Design review of a minibinder against a DUF5615 domain-containing protein

The binder covers a patch of a DUF5615 domain-containing protein from Cyanobacteriota where the end of a helix lies beside neighbouring loops. This surface mixes a few hydrophobic side chains with several acidic ones, and the 90-residue minibinder meets it with its first and third helices. Every structure and binding outcome here is a computational prediction, with no experimental measurement behind it.

Target sequence: MKFLIDEDLSPNVARHLCEKLLLDAVAVRDRGLLGVNDRQILEYAFNEDRILITANICDFEKFASEVEVHAGIVFIQEGDLLRNEQIEICIQAVGLIQQEIENDGDMINRVLYISLDGTKELKTLP

Starting binder sequence: SLDDQSKFREILIEKVDERKSKIAAHLHLPEIREAFELYDELMIETNKAYTEFRDGKGLPYDETVALFLEIRAEIIQIRSDAKKAIKANQ

Folding the sequences together gives this model.
């Protein structure tokens, strides 16, 4: 499984997932996607089979409801997390997605809402 | 877009191939041979739907996506049923 880390999160999130968890994760800023609109970010993610991780719920929730297909999104519900907290919540999100894949699921047209306190909800969107 | 549909087709093919590979050791079971037949039929359906969409003779974009999402759900269900059959024969 592959990830795309949105620009509103530290690029250290992608680095940690790669180096410590040996996952295929990249940051938007490292792929030259700064200034690309959010719909184009979702299209890029789908074409690379990457689950988007973002705290920008307002914009991406709207676009996820409007597109016919996307590769899945993790919505971090806190908007003001420290770098270490961003890493911790992304580790939790990865673990939940690994369980979903192990149970023969995937993240296509699904969104995972997650908070540091362990609150989580996996929904279909659209 | 046409790129999205081409990519979705590739994803479905990969999902089938991966799942067939995981259950291939159990082909002595009739339920697993049936699962392979169902996967083969889904791939024929996927390729036909994509080809017709690409050539302008098929379903509109949104209906093609809906069909691919249904095929995705069937791919998952076939693997779930195959796992139950394997467990029941262990």
């Amino acid at each position: 499984m592959k990830f795309l880390i949105d620009e509103d999160l530290s690029p250290n999130v992608a680095r940690h997932l790669c180096e410590k968890l040996l996952l295929d994760a990249v940051a938007v800023r490292d792929r030259g996607l700064l200034g690309v609109n959010d719909r184009q970010i979702l299209e890029y993610a789908f074409n690379e089979d990457r689950i988007l991780i973002t705290a920008n719920i307002c914009d991406f929730e709207k676009f996820a409801s409007e597109v016919e297909v996307h590769a899945g999104i993790v919505f971090i519900q806190e908007g003001d997390l420290l770098r270490n907290e961003q890493i911790e919540i992304c580790i939790q999100a990865v673990g939940l997605i690994q369980q979903e894949i192990e149970n023969d699921g995937d993240m296509i047209n699904r969104v995972l809402y997650i908070s540091l306190d362990g609150t989580k909800e996996l929904k279909t969107l659209p | 877009s046409l790129d999205d549909q081409s990519k979705f087709r590739e994803i479905l093919i990969e999902k089938v191939d991966e799942r067939k590979s995981k259950i291939a050791a159990h082909l002595h079971l009739p339920e697993i041979r049936e699962a392979f037949e169902l996967y083969d039929e889904l791939m024929i359906e996927t390729n036909k739907a994509y080809t017709e969409f690409r050539d302008g003779k098929g379903l509109p974009y949104d209906e093609t996506v809906a069909l691919f999402l249904e095929i995705r759900a069937e791919i998952i269900q076939i693997r779930s049923d195959a796992k139950k059959a394997i467990k029941a024969n262990q």

Each mutant is made from the best design so far, called the template, and is compared with it.

S80H replaces a serine on the binder's third helix that only grazes the target's Asp104. Here is what S80H does to this binder: it lowers predicted affinity. The mutant cannot be placed on the target with confidence, so there are no contacts to explain the loss, and Ser80 stays.

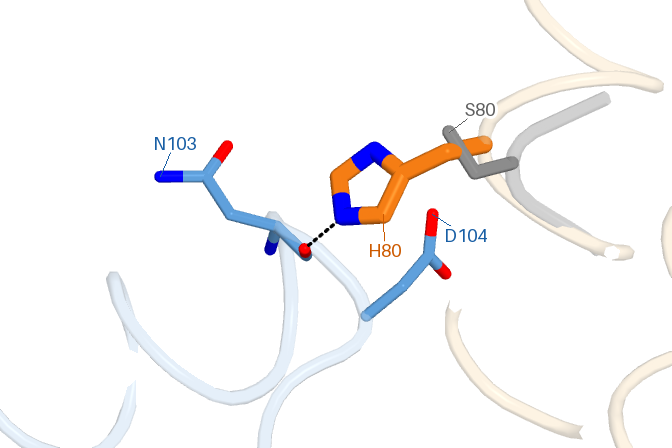
S80H is shown near target Asn103 and Asp104, with the old side chain in gray, the new one in orange and target residues in blue. These views use one predicted model apiece and draw its polar contacts as dashes; some don't hold up in repeat predictions, and the text doesn't count them.

Y61F removes the hydroxyl from the binder's Tyr61, a third-helix residue resting against target Glu68. Predicted binding by the Y61F mutant trails that of the template. No reliable bound arrangement emerges, which leaves the role of the hydroxyl unclear. The tyrosine is kept.

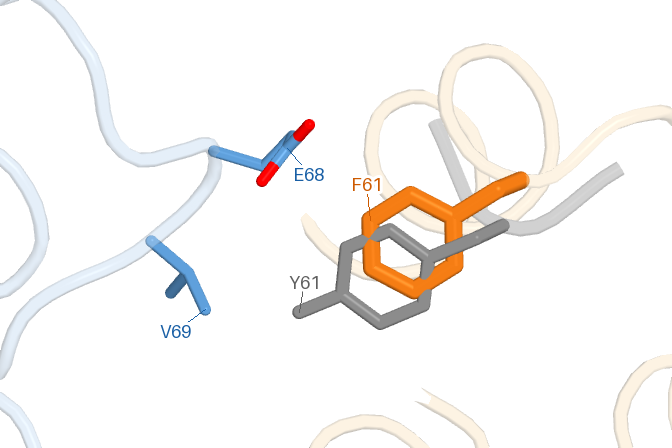
Y61F is shown with target Glu68 and Val69.

K83P puts proline late in the third helix, where the binder's Lys83 forms a salt bridge with target Asp104. By prediction, K83P is likely a setback, and it is dropped. The mutant's placement is uncertain, but proline carries no charge and tends to break helices, and either could account for the loss.

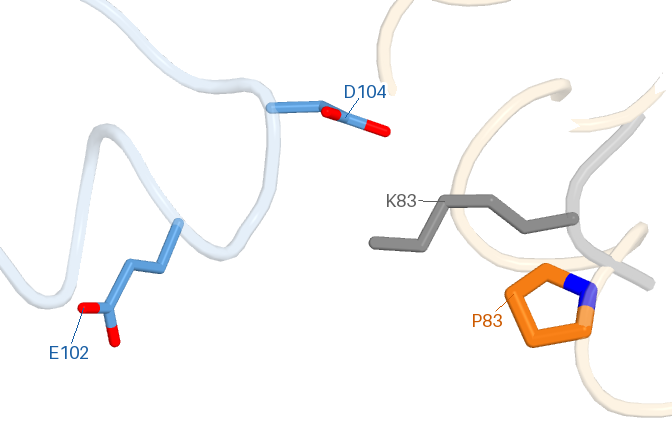
K83P is shown with target Glu102 and Asp104.

D62K reverses the charge of the binder's Asp62, which sits on the third helix in marginal contact with target Glu68. Set against the template, the D62K mutant is computed to be far superior in binding, and it becomes the new template. Lys62 lies against Glu68. Elsewhere, binder Asp4 gains a hydrogen bond to target Asn47 and binder Val65 meets target Val69, while binder Phe8 loses contact with target Ile108. No salt bridge appears for Lys62, so the likely benefit is relief of repulsion between two acids, together with a closer fit.

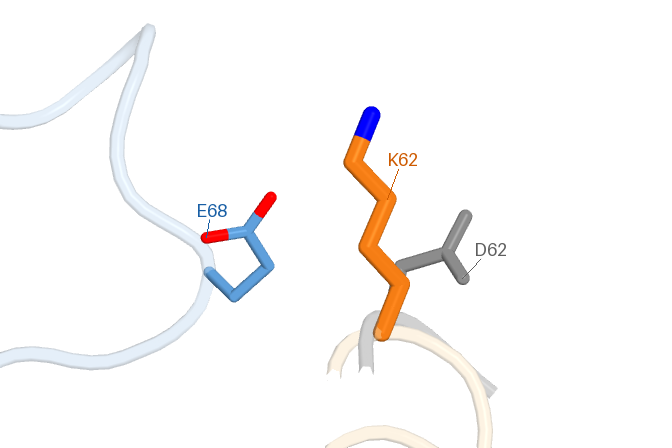
D62K is shown beside target Glu68.

L69S exchanges the binder's third-helix Leu69 for a small polar residue. The leucine only brushes target Glu68, Ile108 and Asn109. As I read the prediction, L69S is a large loss for binding, and the template stands. The model finds no dependable position for the mutant. Leucine may fill space at the interface or brace the binder's helices, since its light contacts alone do not explain so large an effect.

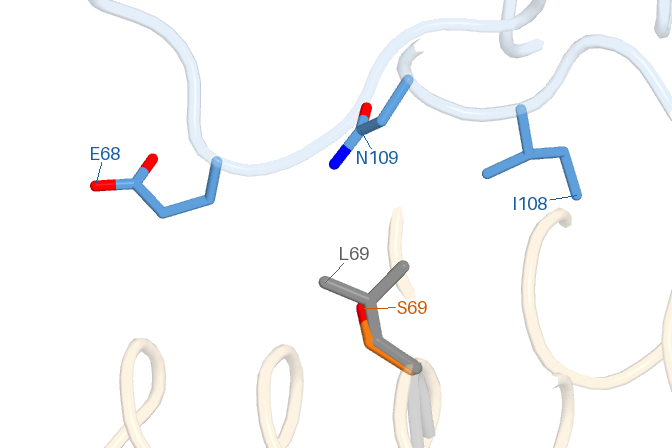
L69S is overlaid on the template's bound position, with target Glu68, Ile108 and Asn109.

Y61F is now made in the template carrying Lys62, where binder Tyr61 still leans on target Glu68. If Y61F goes ahead, the template is expected to be the better binder, so Tyr61 stays. This time Phe61 can be seen to keep the contact with Glu68, and the contacts do not account for the difference. A ring with a polar tip may simply suit this acidic neighbourhood better.

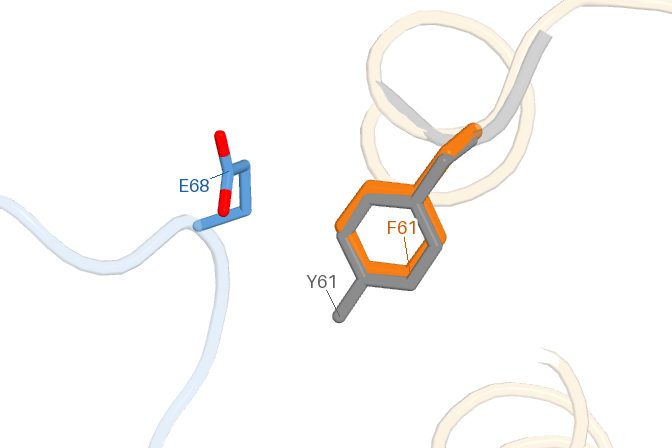
Y61F is shown beside target Glu68.

F8M alters the first helix, where the binder's Phe8 nestles against target Phe46 and Val69. Its effect on this binder is to lower predicted affinity sharply, and it is not kept. The mutant has no trustworthy bound structure. Methionine is hydrophobic too, so the inference is that this patch needs the broad, rigid shape of the aromatic ring.

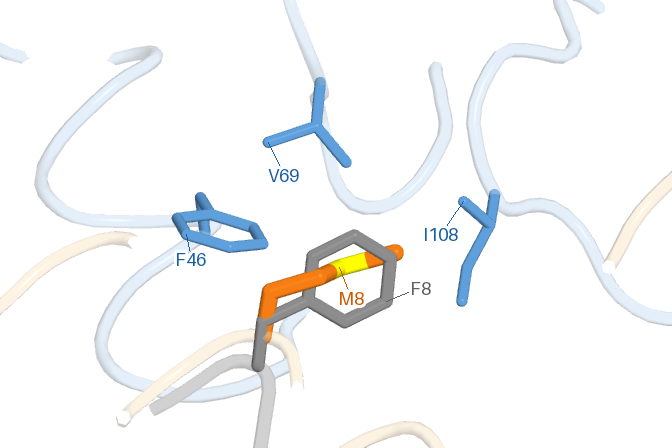
F8M is shown with target Phe46, Val69 and Ile108.

I76M gives the third helix a longer, unbranched side chain where the binder's Ile76 scarcely reaches target Asp104 and Asp106. Modelled binding by the I76M mutant surpasses that of the template, and the replacement is carried forward with D62K. Met76 settles against target Gly105 and Asp106. Glycine leaves the loop backbone accessible, and methionine probably has the reach and flexibility to lie along it.

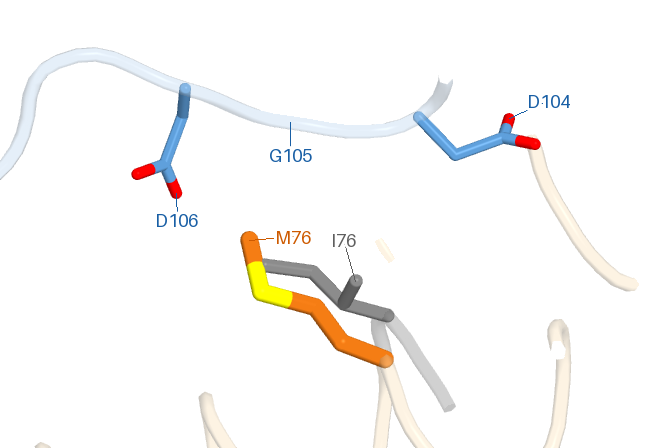
I76M is shown with target Asp104, Gly105 and Asp106.

L69S is made in the template that includes Met76, with binder Leu69 still at the fringe of target Glu68, Ile108 and Asn109. On the computed evidence, L69S is likely a major setback, and leucine remains. Once more the mutant's position is unresolved, which suggests that the added packing at position 76 cannot make up for whatever support leucine gives.

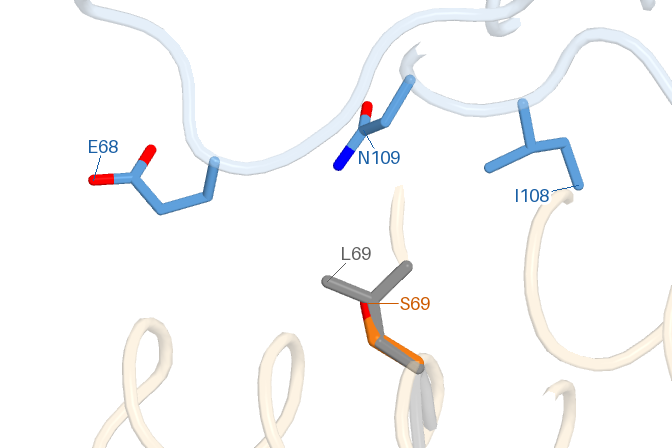
L69S is superimposed on the template's bound position, near target Glu68, Ile108 and Asn109.

D4T removes a negative charge near the start of the first helix. The binder's Asp4 touches target Phe46 and hydrogen-bonds to Asn47, including through backbone, while sitting close to the target's similarly charged Glu43. Compared with the template, the D4T mutant is found to be far superior in predicted binding, and it takes over as template. Thr4 keeps the Phe46 contact and a hydrogen bond to Asn47, though the backbone bond goes, and binder Ser1 gains a hydrogen bond to Glu43. Threonine seems to remove the repulsion while preserving most of what aspartate offers.

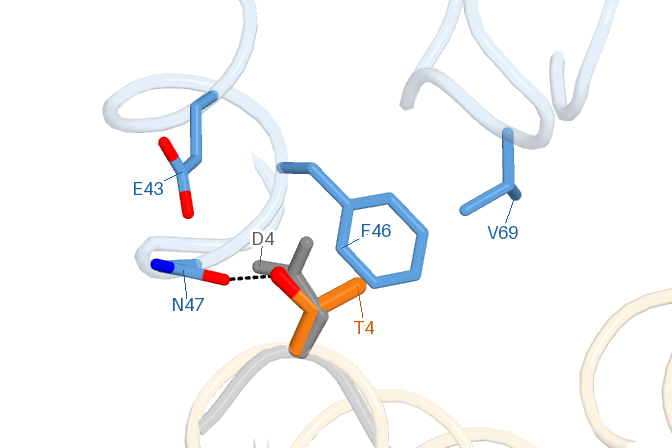
D4T is shown with target Glu43, Phe46, Asn47 and Val69.

M76G removes the binder side chain that lies along target Gly105 and Asp106. The way I see it, M76G is a predicted loss for binding, so Met76 stays. Gly76 makes no lasting contact with the target. Binder Arg19 now touches target Asp104, and binder Arg72 hydrogen-bonds to the backbone of target Ile108, but these apparently do not repay the lost packing. Glycine may also loosen the helix.

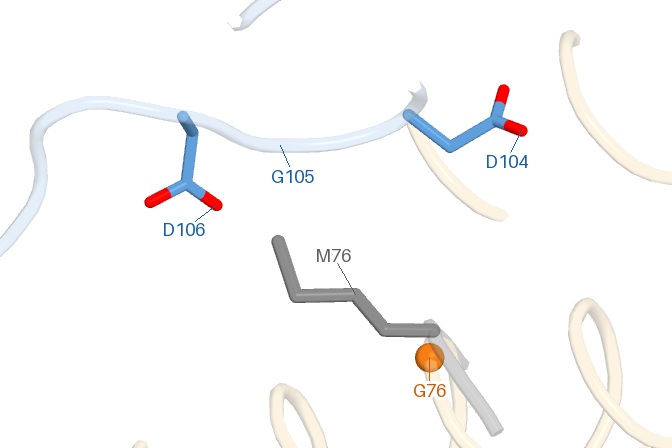
M76G is shown with target Asp104, Gly105 and Asp106.

R79H replaces the binder's third-helix Arg79, which rests on target Asp104 and forms a salt bridge with it. If R79H goes ahead, the template is expected to be roughly matched as a binder, and it is left as it is. His79 still touches Asp104 and makes a hydrogen bond in place of the salt bridge. A polar partner may be enough here, perhaps because binder lysines also pair with that aspartate.

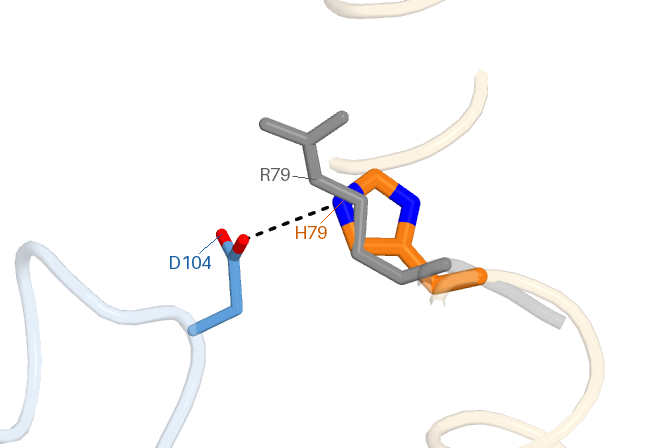
R79H is shown beside target Asp104.

K22Y puts an aromatic ring on the first helix in place of the binder's Lys22, another salt-bridge partner of target Asp104. Here is what K22Y does in the model: it greatly lowers affinity, and it is set aside. Tyr22 has no consistent contact with the target, and the binder sits differently. The lysine's charge pairing may help fix the binder's orientation, although the bulk of tyrosine could also cause the shift.

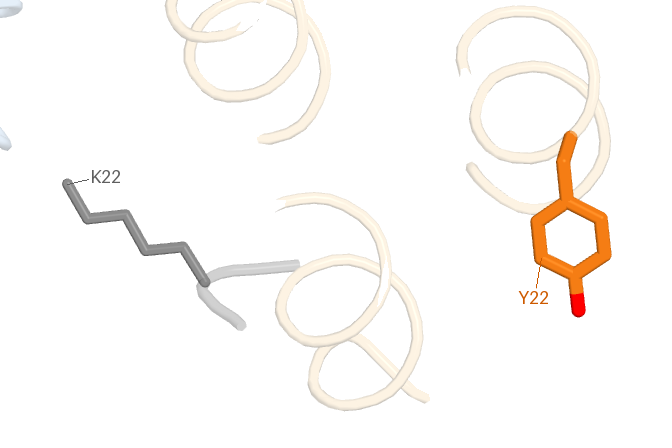
K22Y is shown with the template overlaid on the mutant's bound position, and no target residue is near enough to be drawn.

L69S is made in the template carrying Thr4, where binder Leu69 lightly touches target Val69 as well as Glu68, Ile108 and Asn109. Computed binding by the L69S mutant falls far behind that of the template, which is retained. Ser69 holds no stable contact with the target. Binder Thr4 gains a hydrogen bond to target Glu43, while binder Ile11 parts from target Asp49. These changes on the other helix fit the idea that leucine's bulk supports the binding face as a whole.

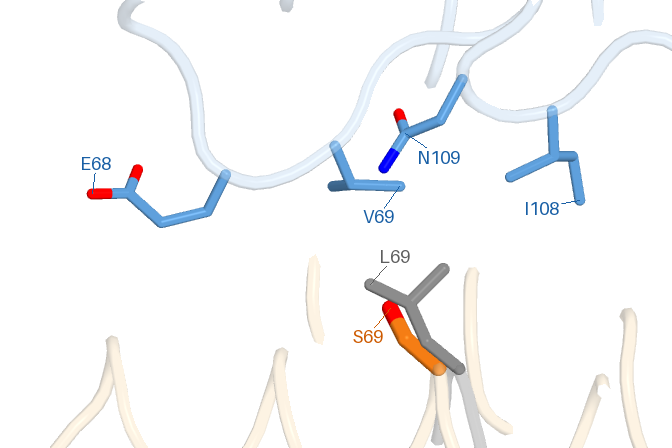
L69S is shown with target Glu68, Val69, Ile108 and Asn109.

M76E substitutes an acid of similar length for the binder's Met76, which covers target Gly105 and Asp106. M76E is likely a severe setback for predicted binding, and it is not adopted. Glu76 touches target Asp104 instead. Binder Phe8 regains target Ile108, and binder Arg72 bonds to that residue's backbone, while binder Ile11 and Glu14 both draw away from target Asp49. The probable cost is lost methionine packing plus a negative charge against an acidic loop, which would explain why glutamate fares worse than glycine.

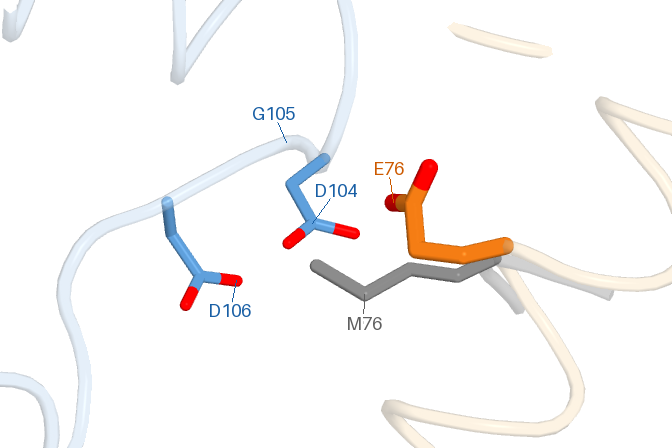
M76E is shown with target Asp104, Gly105 and Asp106.

R72V shortens the binder's third-helix Arg72, which forms a salt bridge with target Asp106 and lies against Ile108. Set beside the template, the R72V mutant is predicted to be inferior in binding, and arginine stays. Val72 touches Asp106 but keeps neither the salt bridge nor the Ile108 contact. Binder Lys15 shifts its packing from target Asp106 to Ile108, and binder Met76 and Ser80 meet target Asp104. Farther off, the hydrogen bonds from binder Ser1 to target Glu43 and from binder Thr4 to target Asn47 disappear. Arginine probably suits this spot because it offers both a charged tip and a long nonpolar stem.

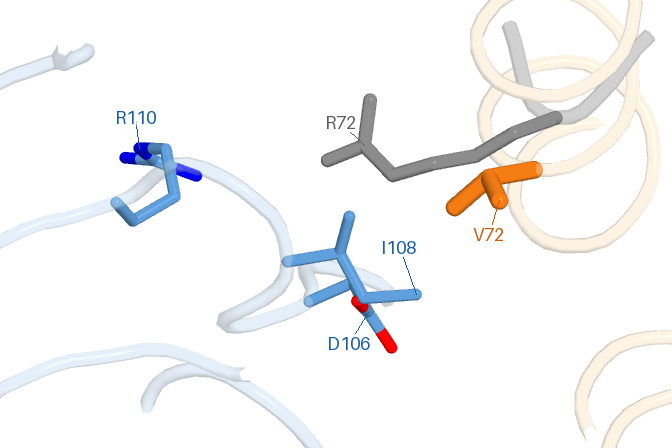
R72V is shown with target Asp106, Ile108 and Arg110.

The best design overall is D4T+D62K+I76M. It is predicted to bind far better than the starting design, and its interface is modelled with confidence.

Final binder sequence: SLDTQSKFREILIEKVDERKSKIAAHLHLPEIREAFELYDELMIETNKAYTEFRDGKGLPYKETVALFLEIRAEIMQIRSDAKKAIKANQ

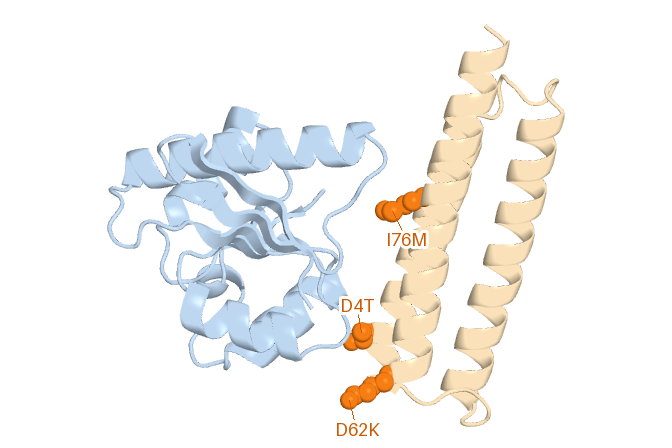
The whole final complex is shown with the target in pale blue, the binder in pale orange and the side chains of D4T+D62K+I76M as orange spheres.

The predictions favor a binder with a hydrophobic centre and positive or neutral polar groups facing the target's acids. On the first helix, that means aromatic Phe8 against target Phe46 and Val69, and a neutral hydrogen-bonding residue such as Thr4 near target Glu43 and Asn47. On the third helix, it means Tyr61 and Lys62 beside target Glu68, the nonpolar bulk of Leu69, and a long uncharged side chain such as Met76 over target Gly105 and Asp106. The target's acidic loop is best met by binder Arg72 at Asp106 and by binder Lys22 and Lys83 at Asp104, while position 79 accepts arginine or histidine.

The predictions disfavor acids at binder positions 4, 62 and 76, methionine at 8, tyrosine at 22, phenylalanine at 61, histidine at 80 and proline at 83. They also argue against shrinking the side chains at 69, 72 and 76, even where, as with Leu69, direct contact with the target looks slight.